Reshaping a nanobody against a bacterial protein

The target is a bacterial cytosolic protein, or possibly one domain of it. Its binding site spans several strands and neighboring loops, along with the C-terminal tail.

Target sequence: MDHANIGDFTRNPRTGEISKMSGGGHGQDNIDFLEQNGIEYNIELTYPNGVRVGNVPGHKSKGKRTGTGQAWFPETWTKEDIRKSGEYVANMPDHVNVADGVTIFGEYNGVRVGVIKTNGEIGTIFPDDMMQP

Starting nanobody: QVQLVESGGRLVQTGGSLRLSCAASGDVPPIIAEGWFRQAPGKEREFVAAIELPSGRTYYADSVAGRFTISRDNAKNTVALQMNSLKPEDTAIYYCAAEGIGPGGGPRMYWGQGTQVTVSS

The predicted pose of the binder on its target:
Amino acid sequence: MDHANIGDFTRNPRTGEISKMSGGGHGQDNIDFLEQNGIEYNIELTYPNGVRVGNVPGHKSKGKRTGTGQAWFPETWTKEDIRKSGEYVANMPDHVNVADGVTIFGEYNGVRVGVIKTNGEIGTIFPDDMMQP
Amino acid sequence: QVQLVESGGRLVQTGGSLRLSCAASGDVPPIIAEGWFRQAPGKEREFVAAIELPSGRTYYADSVAGRFTISRDNAKNTVALQMNSLKPEDTAIYYCAAEGIGPGGGPRMYWGQGTQVTVSS
């Protein structure tokens, strides 16, 4: 769950200091961690339900450095809310037999949530940056 | 890489109508949604409308619901936004957007360059 909530970061092997965000990080705990570590992030739009979309210029992944490559769940969503949303979407009847690597979507507590399975289990949980109710 | 090109933005009077169009060209990835966003000077970009593929389910911002209609021509790979009953607060640059499966297999947003819509009093 730390992947989807706070996210993954590389570290400078010489100093041990936080270097680059490298994946996940869709919860408010990610934003708090970015701020605590002086890591730039930008919010490009905020949906009425509180989903935020933007970018992290220092991200290891090129697609997340500009524009709308990163999305965050509403500020009020906890790590547990994120986990429950992923379980809900993955266990919807139409999604039970969906293959690994295929993005599936469902609505949980007013948020359109995407899930990607890995090895038959939930791998990635994120809010849809394109559409929200 | 995919390129999205908007057309149709212009000056119209309050109460008027306008149709925006967006075409995808280049290396088009598998598309799972298409839509429109807008940005007025000094404001954040905001969601306007989207259509999910292949279901055809549509989504609208409250501010435009009942006035704007999104549609897709699957044969032409174009998406359109019909804008009726235009108001001065609809003045903005309108951006076409697509959600596709990018390199690495995850969803990615792709953006057009924008087309200006100006609604005069």

Residues are numbered sequentially along each chain, without an antibody scheme. All structures and binding outcomes here come from computation, not measurement. Each variant is built on and compared with the working design, the best so far. Replacements are always in the nanobody.

1. The first variant combines p.Ala50Val in CDR2 with p.Glu99Phe and p.Ile101Asp in CDR3. Ala50 rests against target Met131, Glu99 lies on target Met130 near the acidic Asp128 and Asp129, and Ile101 grazes target Thr103. Predicted binding is greatly reduced, and no reliable pose emerges. Removing a possible charge repulsion is not enough here, perhaps because the larger side chains crowd the methionines.

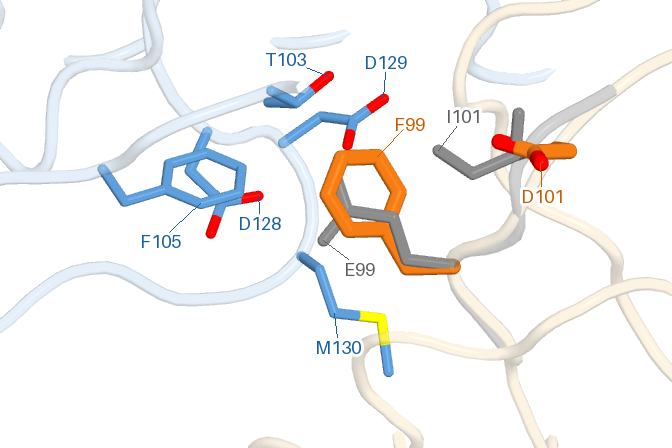
p.Glu99Phe and p.Ile101Asp overlaid on the earlier pose near target Thr103 and Asp128 to Met130, with old side chains gray, new ones orange and target residues blue. Each close-up shows one of several predicted models, with close polar atoms joined by dashes; the text goes by what most predictions agree on, which may be fewer bonds.

2. Next come p.Ala33Trp in CDR1, p.Tyr59Val in CDR2 and p.Pro107Ser in CDR3. Ala33 and Tyr59 both touch target Met131, Tyr59 hydrogen-bonds to target Arg112, and Pro107 sits against target Phe126. Predicted affinity falls sharply. The placement becomes uncertain; valine cannot make tyrosine's hydrogen bond, and tryptophan may not fit where alanine did.

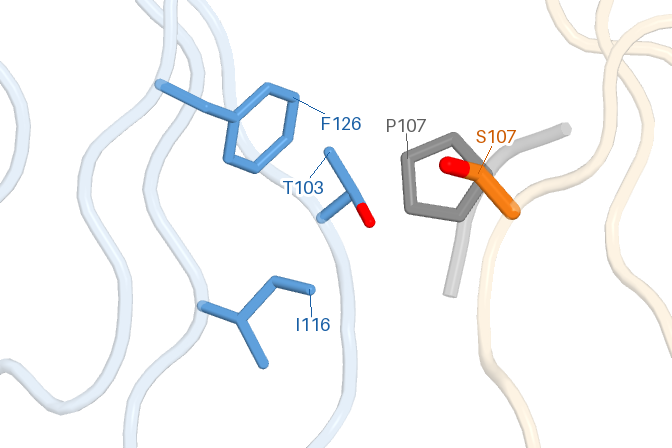
p.Pro107Ser overlaid on the earlier pose, beside target Thr103, Ile116 and Phe126.

3. This variant carries p.Glu52Trp, p.Ala97Ile and p.Glu99Lys. Glu52, in CDR2, forms a salt bridge with target Arg112, while Ala97 and Glu99 contact target Met130. The set is predicted to impair binding severely, leaving no dependable pose. Lysine might suit the nearby target aspartates, but any benefit could be masked by losing the salt bridge.

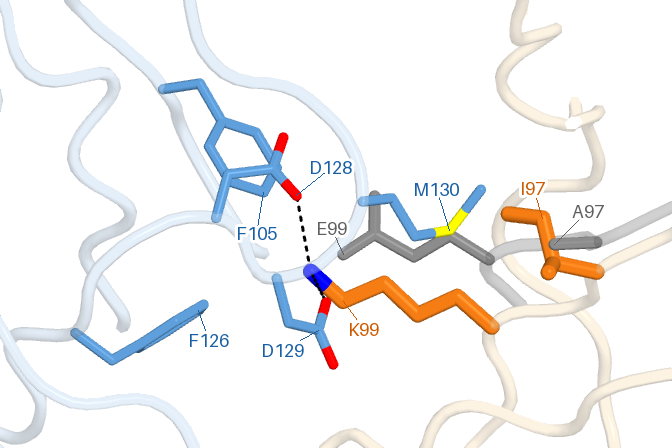
p.Glu99Lys and p.Ala97Ile with target Asp128, Asp129 and Met130.

4. The replacements are p.Glu34Pro, p.Ile101Pro and p.Pro107Tyr. Glu34 in CDR1 brushes target Met130, Ile101 brushes target Thr103, and Pro107 leans on target Phe126. The variant is far inferior by the score. With no credible pose, the cause is unclear, though tyrosine needs much more room than proline.

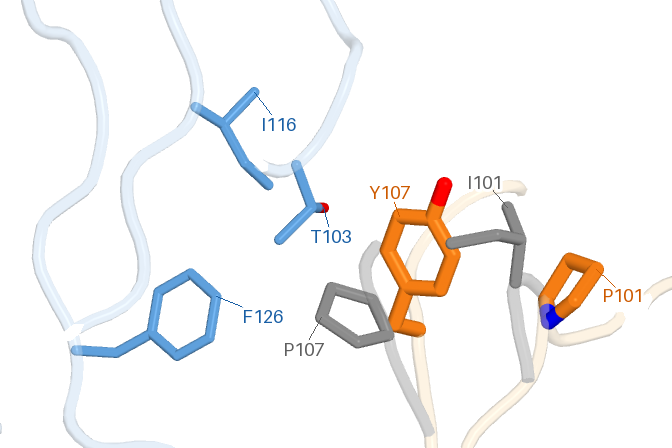
p.Pro107Tyr and p.Ile101Pro overlaid on the earlier pose, near target Thr103, Ile116 and Phe126.

5. Here p.Tyr59Ile joins p.Ala98Tyr and p.Met109Tyr in CDR3. Tyr59 links target Arg112 and Met131, Ala98 skims target Met130, and Met109 covers target Asp129 and Met130. Predicted binding is much reduced, and the docking is unresolved. Two added rings may overfill the space around the tail, while isoleucine gives up the bond to arginine.

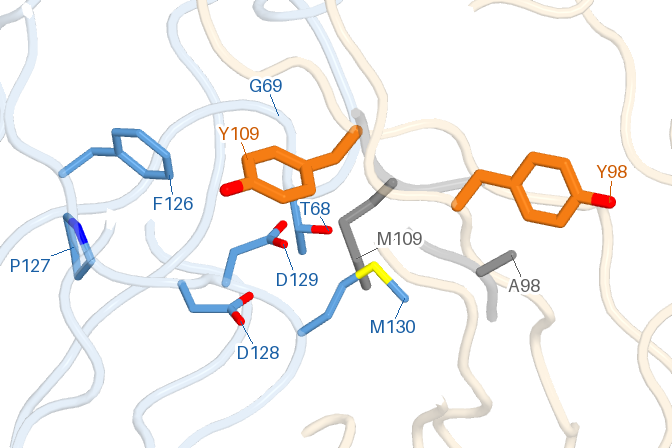
p.Met109Tyr and p.Ala98Tyr with target Thr68, Asp129 and Met130.

6. Two CDR3 replacements are paired, p.Glu99Leu and p.Pro107Gly, at residues touching target Met130 and Phe126 respectively. Predicted affinity falls steeply, with no trustworthy pose. Glycine removes a packing surface and may loosen the loop. Alternatively, Glu99 may matter in a way its contacts do not reveal.

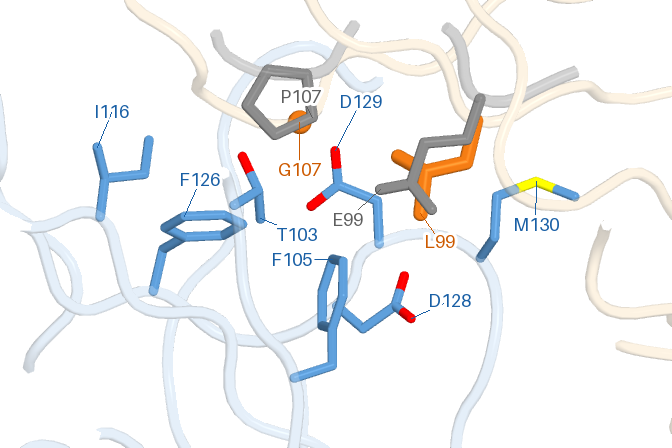
p.Glu99Leu and p.Pro107Gly near target Phe126 and Asp128 to Met130.

7. The replacements p.Ala33Asn, p.Ala50Pro and p.Glu52Ser alter three neighbors of target Met131, including the salt-bridge partner of target Arg112. Together they are predicted to impair binding greatly. No settled pose remains. Serine lacks the charge to pair with arginine, and proline may distort the strand leading into CDR2.

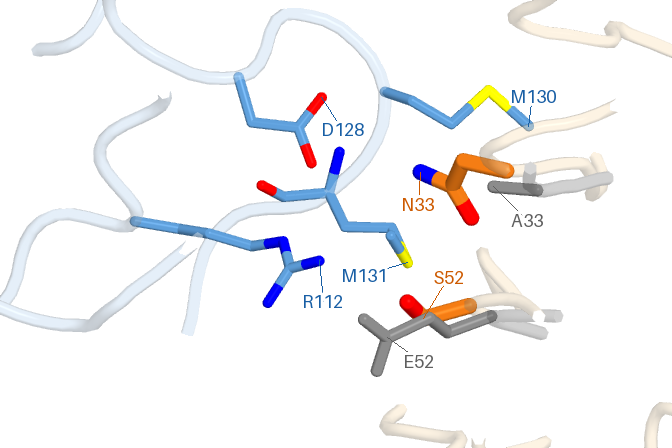
p.Ala33Asn and p.Glu52Ser overlaid on the earlier pose, beside target Arg112, Met130 and Met131.

8. This variant brings together p.Ile32Leu in CDR1 with p.Gly105Asp and p.Met109Leu in CDR3. Ile32 contacts target Phe105, Gly105 barely reaches target Gly101, and Met109 lies across target Asp129 and Met130. Predicted binding is improved, and all three enter the working design. Leu32 adds target Thr103, Leu109 adds target Thr68, and Asp105 rests against target Lys64 with a backbone hydrogen bond, although Ala97 eases off target Met130. The leucines preserve hydrophobic character and the aspartate suits a basic neighbor, but their contributions cannot be separated.

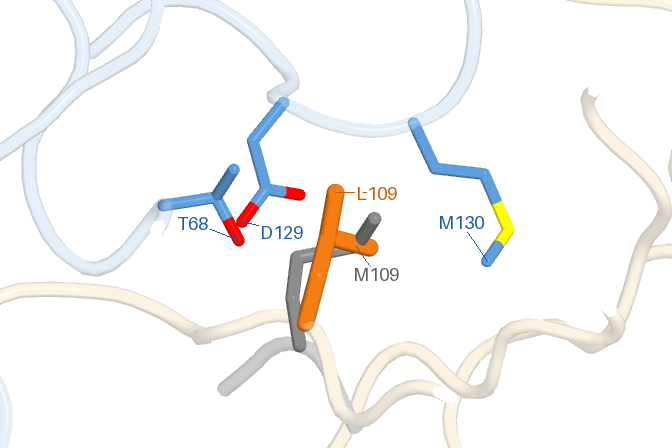
p.Met109Leu beside target Thr68, Asp129 and Met130.

9. Next are p.Leu32Lys, p.Tyr59Ser and p.Leu109Val. Leu32 contacts target Thr103 and Phe105, Tyr59 target Arg112 and Met131, and Leu109 target Thr68, Asp129 and Met130. By the score, the result is far inferior, and its pose is uncertain. Adding a charge to one packing site while shortening two other side chains probably costs hydrophobic contact.

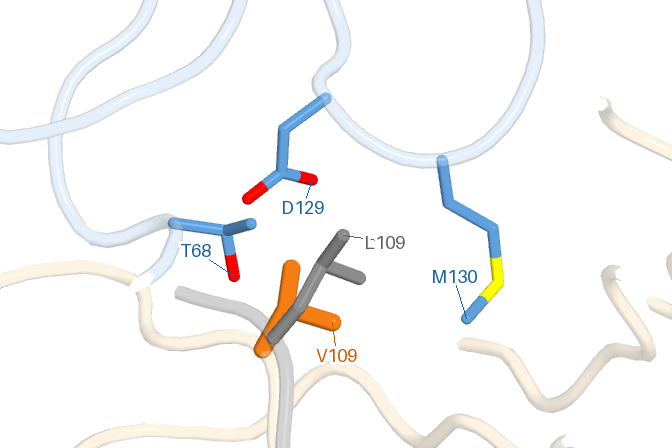
p.Leu109Val overlaid on the earlier pose, with target Thr68, Asp129 and Met130.

10. This set comprises p.Ala33Gly, p.Asp105Leu and p.Pro107Thr. Ala33 now only grazes the two target methionines, Asp105 engages target Lys64, and Pro107 meets target Phe126. Predicted affinity falls. Leu105 contacts target Ile116 instead of the lysine, Thr107 makes only glancing contacts, and framework Glu44 loses a hydrogen bond to the backbone of target Thr46. Leaving the lysine may shift the loop and, with it, the wider interface.

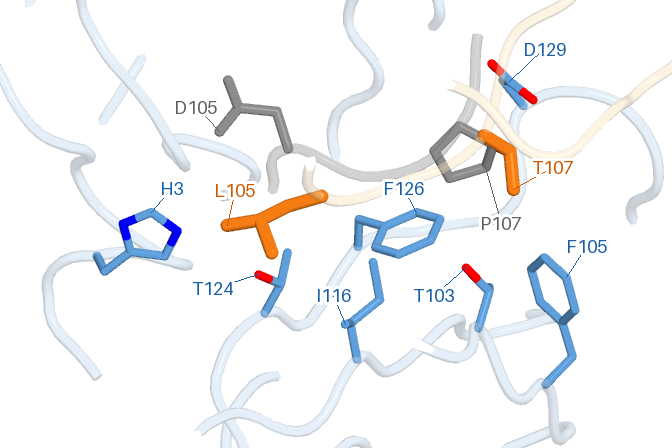
p.Pro107Thr and p.Asp105Leu near target Ile116, Phe126 and Asp129.

11. The variant combines p.Glu34Phe, p.Ala97Val and p.Arg108Pro. Glu34 and Ala97 lightly touch target Met130, and Arg108 in CDR3 skims target Gly63 and Asp129. Predicted binding is greatly reduced. Val97 now presses on that methionine, but the nanobody's Phe47 and Ala50 lose their packing with it, and Pro108 has no steady contact. Asp105 even gains a hydrogen bond to target His26, so the contacts explain the size of the drop poorly.

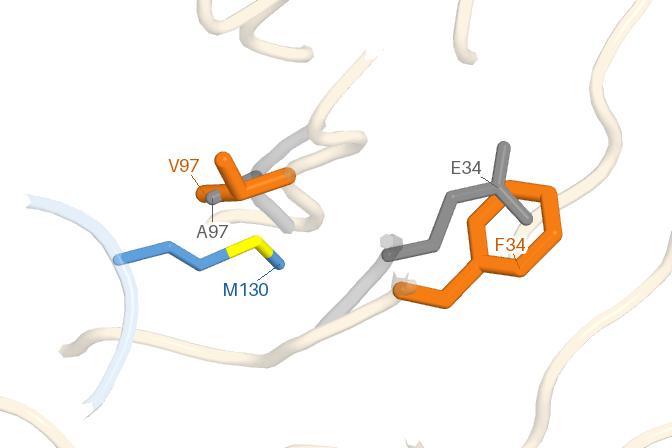
p.Ala97Val and p.Glu34Phe around target Met130.

12. Here the replacements are p.Ala50Tyr, p.Gly104Val and p.Asp105Lys. Ala50 sits against both target methionines, Gly104 in CDR3 has no steady partner, and Asp105 meets target Lys64. The combination is predicted to impair binding heavily, and yields no reliable pose. Likely liabilities are a ring in alanine's small space and one lysine facing another.

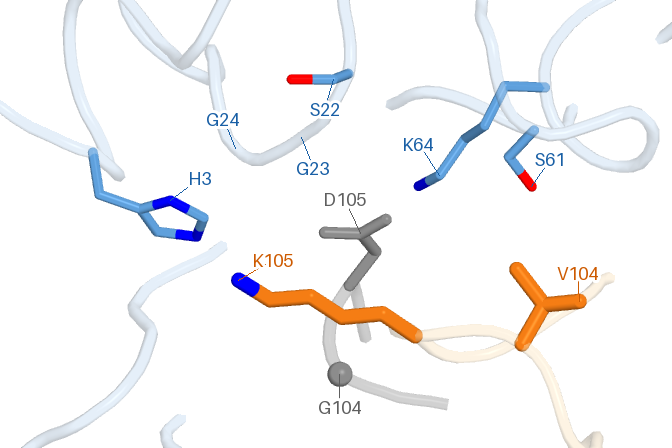
p.Asp105Lys and p.Gly104Val overlaid on the earlier pose, near target His3, Ser61 and Lys64.

13. The replacements p.Leu32Phe, p.Tyr59Arg and p.Glu99Pro touch all three CDRs. The old residues contact target Thr103 and Phe105, Arg112 and Met131, and Met130, respectively. Predicted affinity falls a long way, and the placement is unresolved. Arg59 would face the target's own arginine, while proline could bend the base of CDR3.

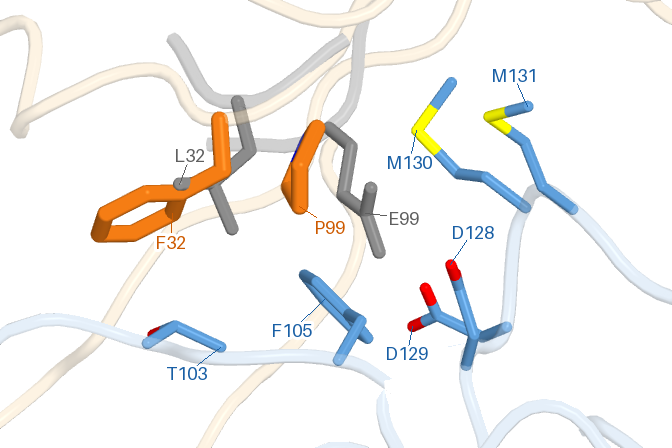
p.Glu99Pro and p.Leu32Phe with target Thr103, Phe105 and Met130.

14. This variant has p.Tyr59Phe, p.Glu99Gly and p.Gly104Arg. Tyr59 hydrogen-bonds to target Arg112, Glu99 lies on target Met130, and Gly104 makes no lasting contact. It is much inferior by the score, without a dependable pose. Phenylalanine keeps the ring but drops the hydroxyl, which hints that the hydrogen bond matters, though either accompanying replacement could be responsible.

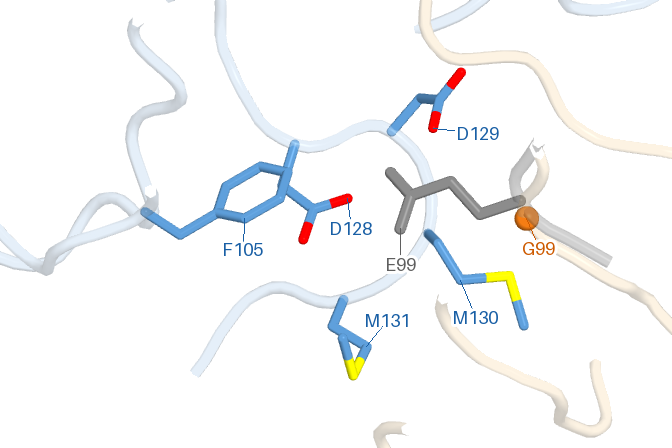
p.Glu99Gly beside target Asp128, Asp129 and Met130.

15. Next come p.Leu32Ile, p.Glu34Pro and p.Gly106Leu. Leu32 contacts target Thr103 and Phe105, Glu34 brushes target Met130, and Gly106 in CDR3 brushes target Ile116 and Phe126. Predicted binding is essentially unchanged, so the working design stays. Ile32 keeps only the phenylalanine, and Pro34 and Leu106 remain peripheral. Gains elsewhere, including a salt bridge from Arg57 in CDR2 to target Glu107, may offset the losses.

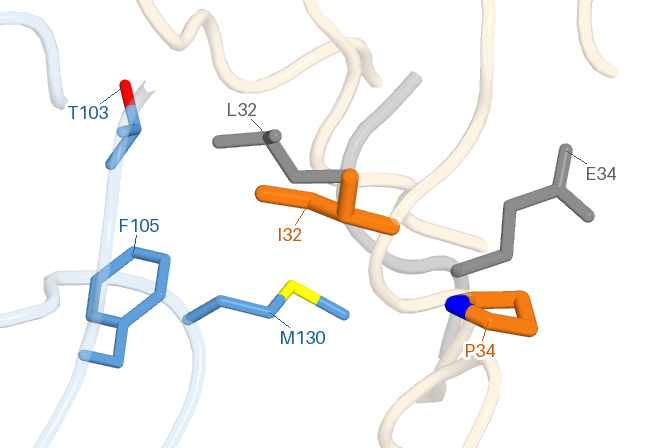
p.Leu32Ile and p.Glu34Pro with target Thr103, Phe105 and Met130.

16. The set is p.Ala33Gly, p.Ile101Pro and p.Pro107Thr. Ala33 skims the target methionines, Ile101 has no steady partner, and Pro107 rests on target Phe126. Predicted affinity rises, and all three are carried forward. Thr107 keeps the phenylalanine contact and hydrogen-bonds to target Asp129, as its small, partly polar side chain allows. The nanobody's Arg57 pairs with target Glu107, though it also nears target Arg112, and Leu32 leaves target Phe105. Variant 10 shared two of these replacements, so keeping Asp105, adding Pro101, or both probably makes the difference. Pro101 makes no steady contact but might shape the loop.

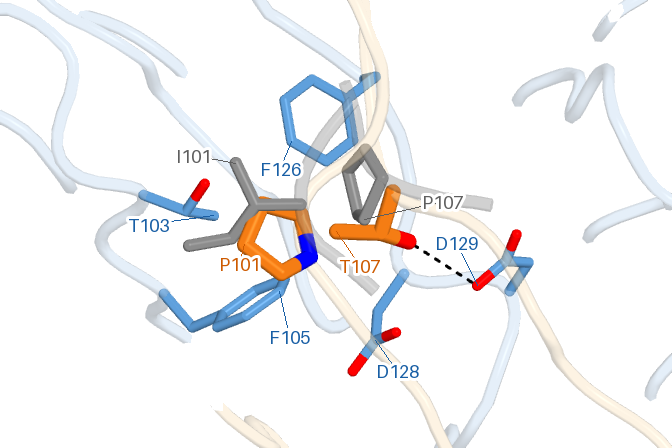
p.Pro107Thr and p.Ile101Pro near target Thr103, Phe126 and Asp129.

17. This variant combines p.Gly35Gln in CDR1 with p.Glu52Trp and p.Glu99Trp. Gly35 grazes target Met130, Glu99 lies against it, and Glu52 pairs with target Arg112. Predicted binding is sharply reduced, and no credible pose is found. All three add bulk around the tail, and the salt bridge is again forfeited.

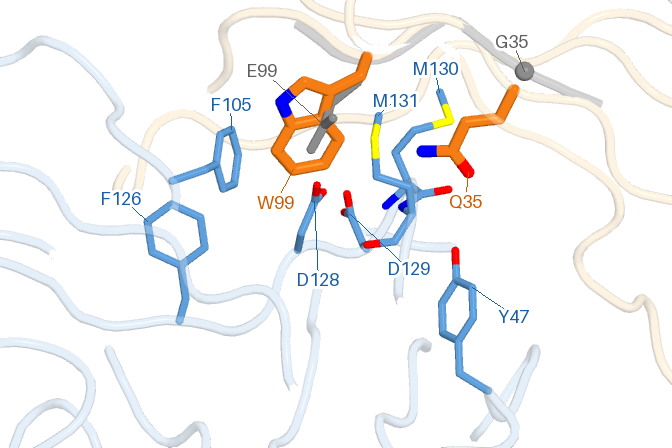
p.Glu99Trp and p.Gly35Gln overlaid on the earlier pose, near target Asp129, Met130 and Met131.

18. The replacements are p.Glu52Asp and p.Gly104Leu. Glu52 contacts target Arg112 and Met131, while Gly104 barely reaches target Ile116 and Thr124. The pair is predicted to improve binding and joins the working design. Asp52 preserves both the salt bridge and the packing, and Leu104 lightly touches target Ser22, Gly23, His59 and Ser61. Asp105 gains a salt bridge to target Lys64, and Arg57 no longer crowds target Arg112. Better charge pairing is a plausible reason, though neither replacement is tested alone.

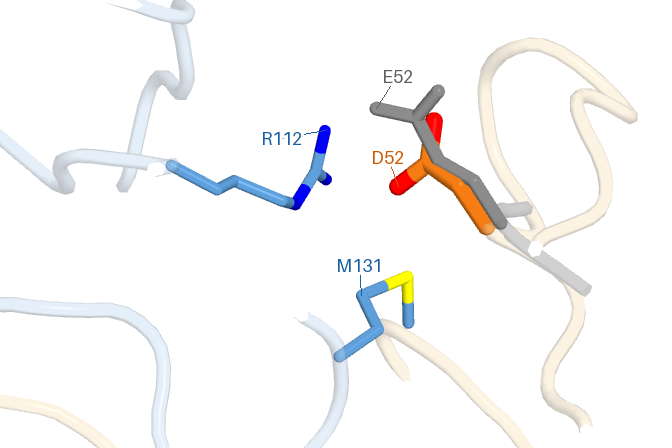
p.Glu52Asp beside target Arg112 and Met131.

Variant 18 is the best overall, combining the replacements from variants 8, 16 and 18. It is far superior to the start by the score, and its interface is predicted with confidence.

Final nanobody: QVQLVESGGRLVQTGGSLRLSCAASGDVPPILGEGWFRQAPGKEREFVAAIDLPSGRTYYADSVAGRFTISRDNAKNTVALQMNSLKPEDTAIYYCAAEGPGPLDGTRLYWGQGTQVTVSS

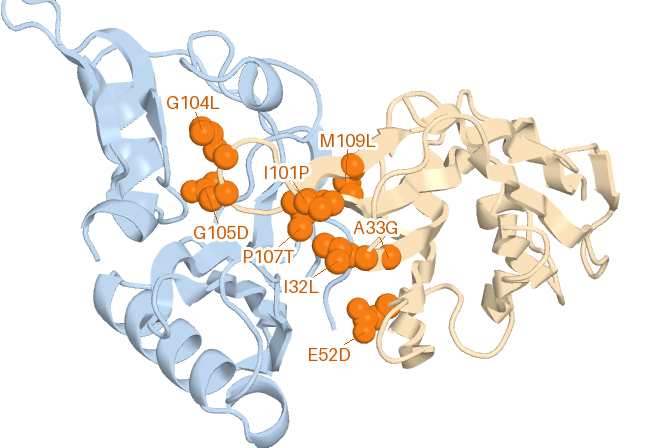
The final complex, with the target pale blue, the nanobody pale orange and side chains that differ from the start as orange spheres.

The predictions favor a snug hydrophobic seat for the target's Met130 and Met131, supplied by the nanobody's Phe37, Phe47, Ala50, Tyr59 and Leu109. Framework Glu44 and Trp111 add hydrogen bonds to target Thr46 and Thr68, and Leu32 rests on target Thr103. Around this core, they favor matched polar partners: an acid at nanobody position 52 and tyrosine at 59 for target Arg112, Arg57 for target Glu107, Asp105 for target Lys64, and Thr107 for target Asp129.

They disfavor added bulk around the methionines, loss of the acid at 52, and positive charge facing the target's arginine or lysine. Every variant replacing Ala50, Tyr59 or Glu99 loses a reliable pose, despite Glu99's acidic neighbors. Because replacements always come in groups, these are cautions about positions, not proof that each residue is essential.